# Fitting a nanobody to a *Helicobacter suis* hydrogenase expression/formation protein

How can a binder cover greasy side chains without stranding the polar groups beside them? This site on the *Helicobacter suis* hydrogenase expression/formation protein mixes hydrophobic residues, carboxylates and exposed backbone across its strands and loops. Every structure and binding outcome here comes from computation, not measurement.

Target: MCLAIPSKVIALKDNVAILETMGVQREASLDLMEEEVKVGDFVLLHIGFVVSKIDTADALESLKLYAQMIANMGDDA

Starting nanobody: QVQLVESGGGLVQAGGSLRLSCGASGTSIEDYLLGWYRQASGKQRELVASILDPVYIRYADSVKGRFTISRDNAKNTVYLQMNSLKPEDTAVYYCKASINEYGTLYEYWGQGTQVTVSS

In silico complex, binder last:
Amino acid sequence: MCLAIPSKVIALKDNVAILETMGVQREASLDLMEEEVKVGDFVLLHIGFVVSKIDTADALESLKLYAQMIANMGDDA
Amino acid sequence: QVQLVESGGGLVQAGGSLRLSCGASGTSIEDYLLGWYRQASGKQRELVASILDPVYIRYADSVKGRFTISRDNAKNTVYLQMNSLKPEDTAVYYCKASINEYGTLYEYWGQGTQVTVSS
Repeated sequence: MCLAIPSKVIALKDNVAILETMGVQREASLDLMEEEVKVGDFVLLHIGFVVSKIDTADALESLKLYAQMIANMGDDA
Repeated sequence: QVQLVESGGGLVQAGGSLRLSCGASGTSIEDYLLGWYRQASGKQRELVASILDPVYIRYADSVKGRFTISRDNAKNTVYLQMNSLKPEDTAVYYCKASINEYGTLYEYWGQGTQVTVSS
């Protein structure tokens, strides 16, 4: 799967975002971002740093695909 | 421990050029987000430029086309080439290095170097 997993911005402090990805929180610098980032936005990371903002609909579709992929990986007997 | 030391600041005439260097010790800067910030008297510190490996580079609108950030991983150094300098570029310039380790962001700052641009 070549799709990046989007992270949701749940809080902002200075130029640092608190992100949530599939239930896990992490900190990430926004120093590469020219576009304003707001709580509720979805972003993509490179080695733990925010590199782009992604449209909410695209982000939700990507997360649905990853959740489906994970469910399929655990679906053996 | 990570340490950052800026150099290359000074007094320059408007239209002139300066090159700032930031030498890092205590770590390799390869996986670090590197940047330059500046703070003019009475103002908030602002981002000037940032770089994460060769493809992720950002500049403040006020310096685009005039300033260039670069890095030399072999020398463990990040540079800021400042051309066409203006009096409004006068500030203390700070080097910043950031790394994310297992979801925790670690940030390190230099002590700063003064750049003064006279008209």

Numbering runs sequentially along each chain, without an antibody scheme. Each variant makes one swap in the template, the best design so far, and replaces it only if predicted to bind better.

## G103E

Binder G103, in CDR3, forms a backbone-to-backbone hydrogen bond with target E27. Would G103E strengthen the binder's grip?

Prediction: No, it weakens the modelled grip. No reliable pose emerges. Glutamate may restrict the backbone or bring unwelcome negative charge near target E27.

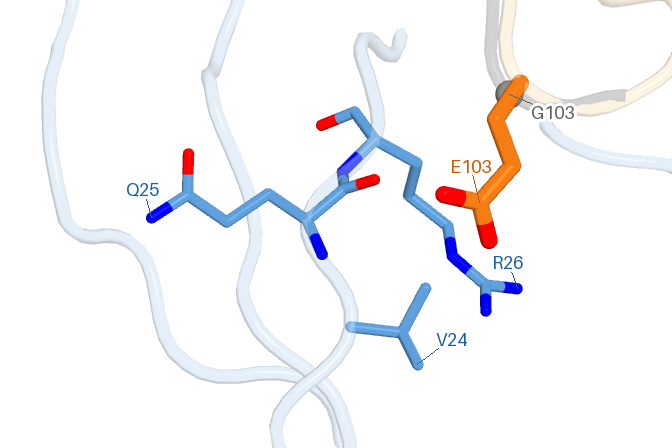
G103E laid onto the template's pose, with the old residue in gray, the new side chain in orange and target V24, Q25 and R26 in blue. Throughout, dashed lines are the polar contacts of just the one model drawn; the text counts only contacts that most of the models share.

## T104P

Binder T104, in CDR3, only grazes target E27. Is T104P favourable or unfavourable for binding?

Prediction: Unfavourable, and the variant's placement is uncertain. Proline's ring may distort the backbone between binder G103 and L105, which hydrogen-bond to target E27.

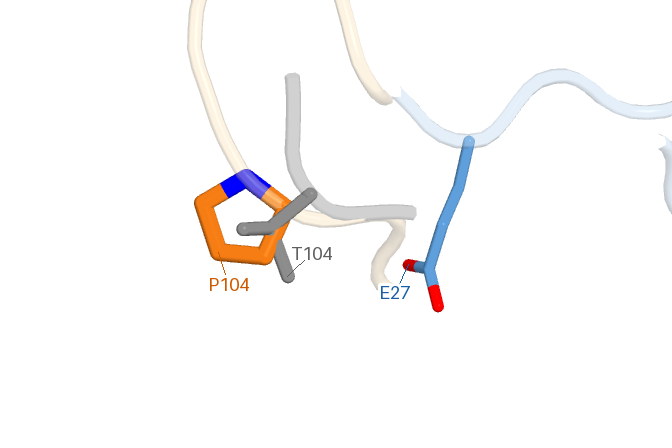
T104P laid onto the template's pose, beside target E27.

## L52I

Binder L52, in CDR2, nestles among target L32, H46, I47 and F49. Does the L52I variant represent an improvement in binding?

Prediction: No, a regression, with no dependable pose. Isoleucine is also hydrophobic but branches nearer the backbone, so shape probably matters in this patch.

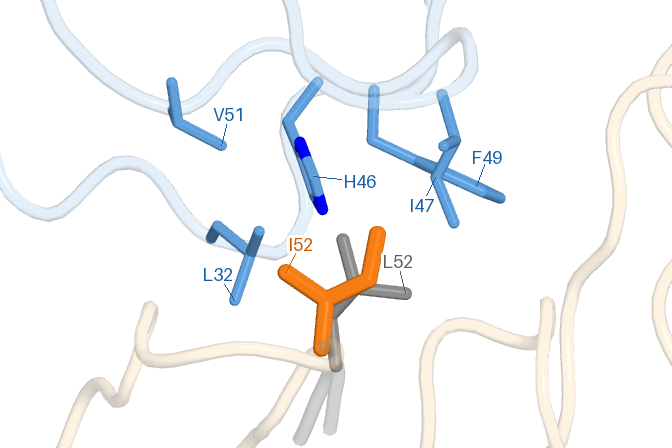
L52I with target L32, H46, I47, F49 and V51.

## L105W

Binder L105, in CDR3, rests against target V16, E27 and S29, and its backbone hydrogen-bonds to E27. Could you say whether L105W is a favourable change?

Prediction: No, strongly unfavourable. The complex cannot be modelled with confidence. The bulky indole may push this stretch of CDR3 away from the target's strand.

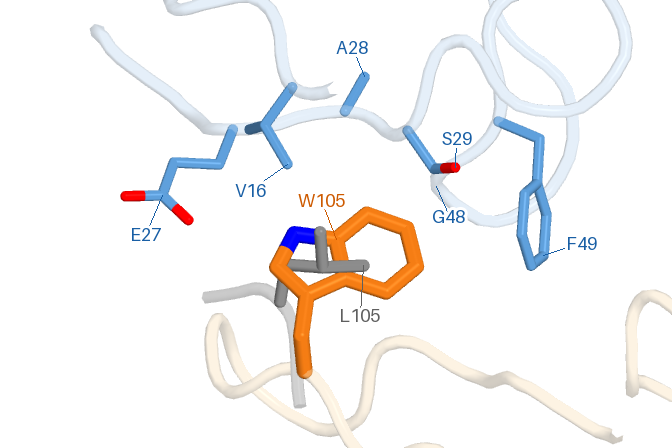
L105W with target V16, E27, A28, S29, G48 and F49.

## S98Y

Binder S98, in CDR3, lies against target F49. How would binding shift if the binder took on S98Y?

Prediction: It would likely weaken greatly. No trustworthy pose is found. Although aromatic rings can stack, a rigid tyrosine may not fit beside target F49.

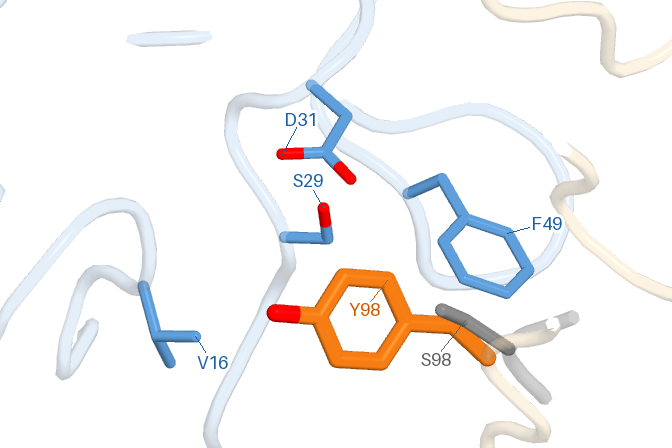
S98Y with target V16, S29, D31 and F49.

## L33F

Binder L33, in CDR1, makes hydrophobic contact with target L32 and F49. Would L33F strengthen the grip?

Prediction: No, the computed grip is far weaker, and the pose is unresolved. Phenylalanine's broad ring plausibly crowds a space that leucine already fills.

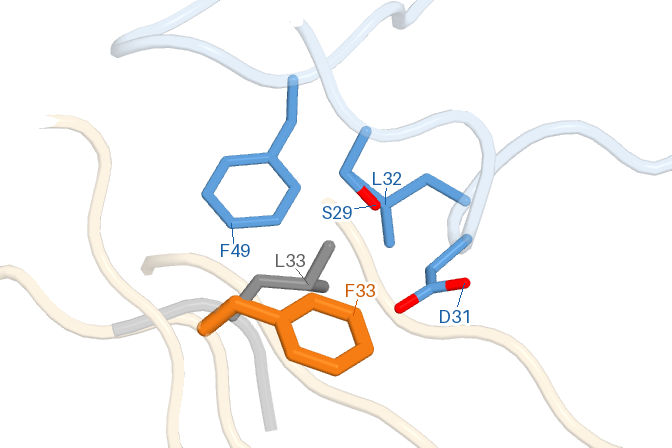
L33F with target S29, D31, L32 and F49.

## Y56N

Binder Y56, in CDR2, leans on target L32, H46 and V51. Is Y56N favourable or unfavourable for binding?

Prediction: Favourable, and Y56N joins the template. N56 still touches target L32 and V51 but leaves H46, while binder R58 loses its hydrogen bond to the target D31 backbone. These losses do not explain the gain; perhaps a compact amide is easier to accommodate than a ring.

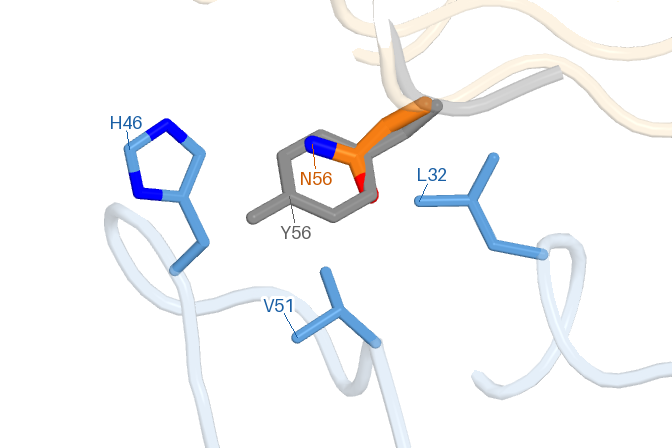
Y56N with target L32, H46 and V51.

## I99P

Binder I99, in CDR3, only brushes target F49. Does the I99P variant improve binding?

Prediction: No, a regression. P99 is similarly peripheral, but its neighbours change. Binder N100 gains contact with target F49 while losing G48 and its hydrogen bond to the E27 backbone. Binder L105 also stops packing against target E27. Proline probably reshapes the loop.

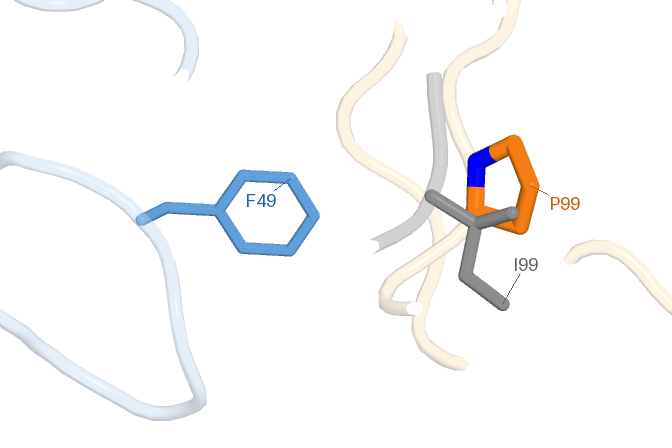
I99P beside target F49.

## D31N

The binder's own D31, in CDR1, makes marginal contact with target I47 and F49. Could you say whether D31N is a favourable change?

Prediction: About neutral, so the template keeps aspartate. Binder N31 settles against target I47 and leaves F49. The charge at this position appears to matter little.

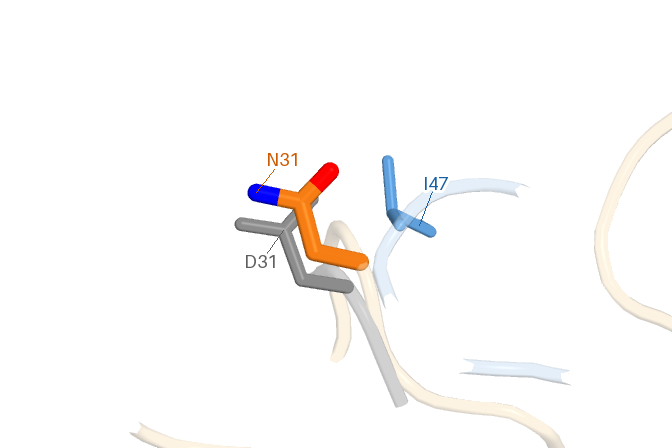
Binder swap D31N beside target I47.

## R58Q

Binder R58, in CDR2, lies along target L32, M33 and E34 and hydrogen-bonds to the M33 backbone. How would binding shift with R58Q?

Prediction: It would likely weaken. Q58 retains target L32 and E34 but loses M33, hydrogen bond included. Binder L47 now touches target D31, and binder D61 comes close to the like-charged target E34. Arginine's reach and positive charge probably suit this acidic loop.

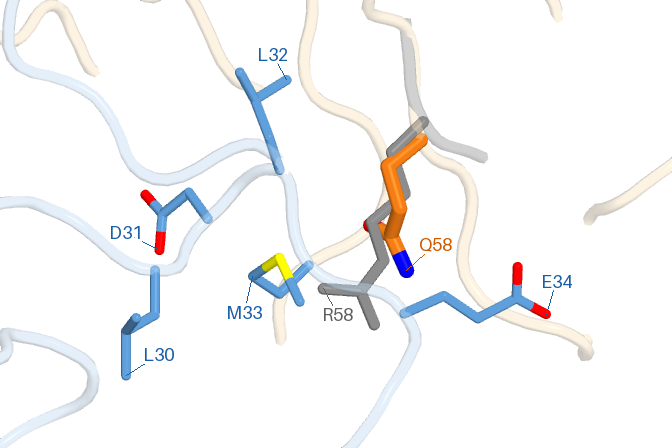
R58Q with target L30, D31, L32, M33 and E34.

## N56D

Binder N56, in CDR2, contacts target L32 and V51. Would N56D strengthen the grip?

Prediction: No, it weakens the modelled grip. D56 keeps target L32 but loses V51, although binder framework residues Y37 and L47 gain packing against target D31. A carboxylate likely costs more than a neutral amide to place beside hydrophobic groups.

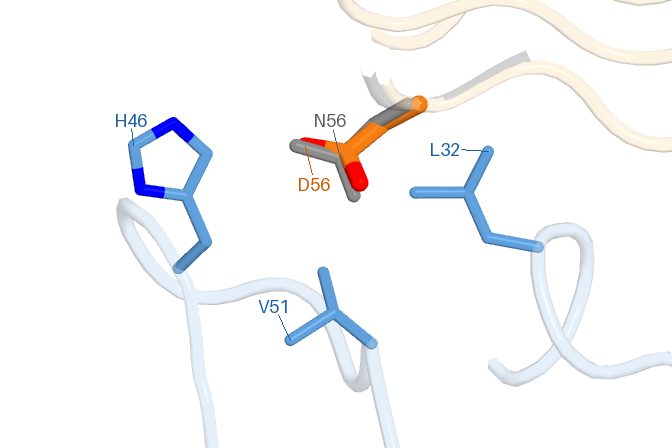
N56D with target L32, H46 and V51.

## L33F on the Y56N template

With Y56N in place, binder L33 in CDR1 still sits against target L32 and F49. Is L33F favourable or unfavourable in this setting?

Prediction: Strongly unfavourable again, with no reliable pose. Shrinking binder position 56 apparently makes no room for a ring at 33.

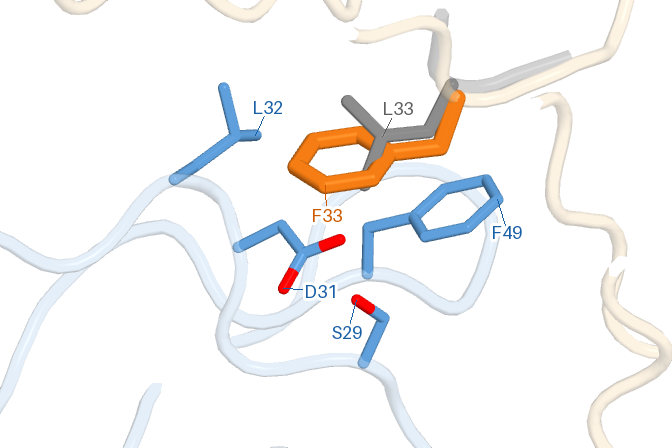
L33F laid onto the template's pose, with target S29, D31, L32 and F49.

## S98Q

Binder S98, in CDR3, still touches target F49. Does the S98Q variant represent an improvement in binding?

Prediction: Yes, an improvement, and S98Q joins Y56N in the template. Q98 keeps the target F49 contact and hydrogen-bonds to target S29. Binder R58 regains its bond to the target D31 backbone, and binder N100 adds a bond to the target G48 backbone. Flexible glutamine seems to reach a polar partner through a space unsuited to tyrosine.

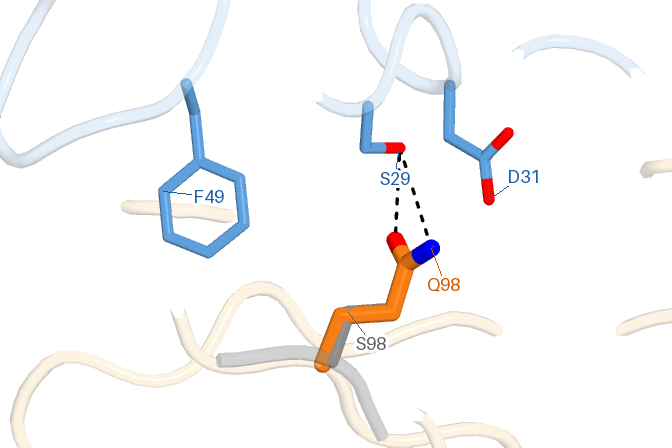
S98Q with target S29, D31 and F49.

## R58K

Binder R58, in CDR2, now hydrogen-bonds to the backbone of target D31 and M33 while lying along L32, M33 and E34. Could you say whether R58K is a favourable change?

Prediction: No, unfavourable. K58 preserves the packing and the bond to target M33, but loses the bond to target D31. Together with R58Q, this suggests that arginine's branched guanidinium offers something that neither charge nor polarity alone supplies.

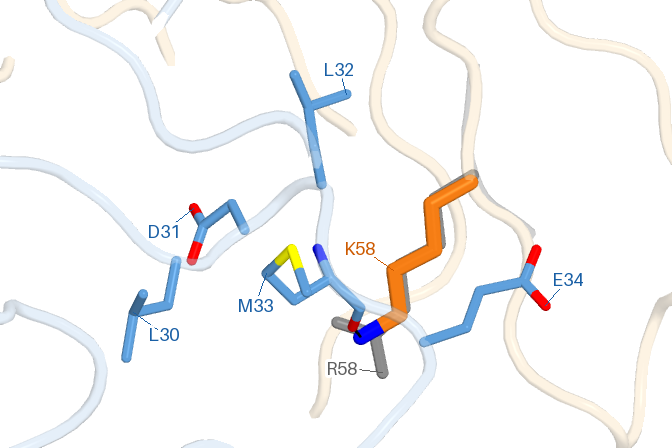
R58K with target L30, D31, L32, M33 and E34.

## L105N

Binder L105, in CDR3, now covers target V16 and S29, with its backbone bonded to E27. How would binding shift with L105N?

Prediction: It would likely weaken sharply, and no convincing pose emerges. Asparagine probably gives poor hydrophobic cover to target V16. Taken with L105W, this points to a need for a medium-sized nonpolar side chain.

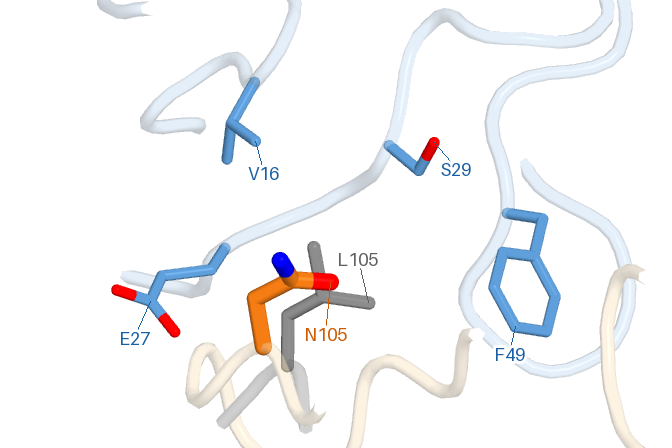
L105N laid onto the template's pose, with target V16, E27, S29 and F49.

## S50T

Binder S50, in CDR2, hydrogen-bonds to the backbone of target D31. Would S50T strengthen the grip?

Prediction: Yes, it strengthens computed binding, and S50T enters the template. T50 keeps the hydrogen bond and also packs against target D31, as binder L47 now does. The added methyl group plausibly fills a small gap while the hydroxyl keeps its partner.

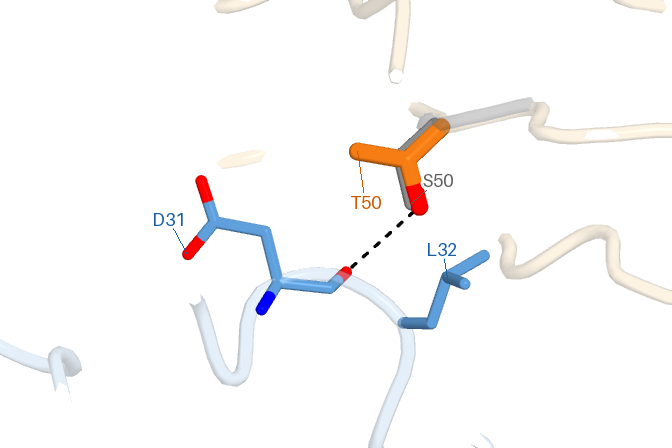
S50T with target D31 and L32.

## S50T, Y56N and S98Q together

The best design carries S50T, Y56N and S98Q. It is predicted to bind far better than the starting nanobody, and its interface is modelled with confidence. In this complex, binder Q98 also hydrogen-bonds to target D31.

Final nanobody: QVQLVESGGGLVQAGGSLRLSCGASGTSIEDYLLGWYRQASGKQRELVATILDPVNIRYADSVKGRFTISRDNAKNTVYLQMNSLKPEDTAVYYCKAQINEYGTLYEYWGQGTQVTVSS

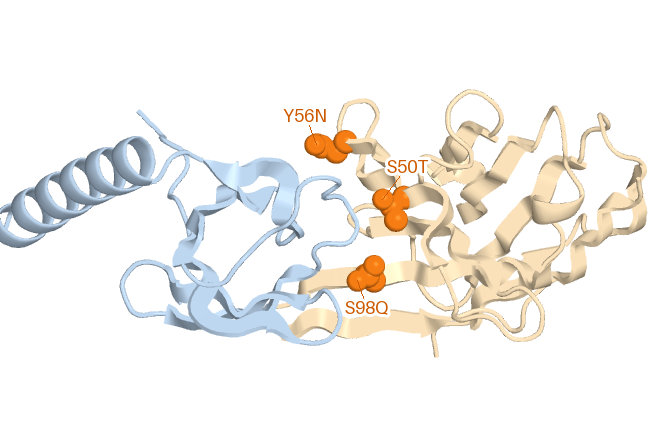
The whole final complex, with the target in pale blue, the binder in pale orange and the side chains changed by S50T, Y56N and S98Q as orange spheres.

## What this target wants from a binder

The predictions favour leucine at binder positions 33 and 52, against the patch around target L32 and F49, and at 105, over target V16. Around these, they favour a compact neutral amide at binder 56 and side chains that combine hydrogen bonding with packing: threonine at 50, arginine at 58 and glutamine at 98.

Binder N100, G103 and L105 hold target E27 through hydrogen bonds involving backbone groups. The modelled interface also has salt bridges from binder K96 to target D31 and binder K64 to target E34, and hydrogen bonds from binder Y37 to target D31 and binder D53 to target H46, although no swap tests these pairs.

On the binder, the predictions argue against the aromatic rings tried at 33, 98 and 105, proline at 99 or 104, and acidic side chains at 56 or 103. They also disfavour asparagine at 105, glutamine at 58, and even the close substitutes isoleucine at 52 and lysine at 58.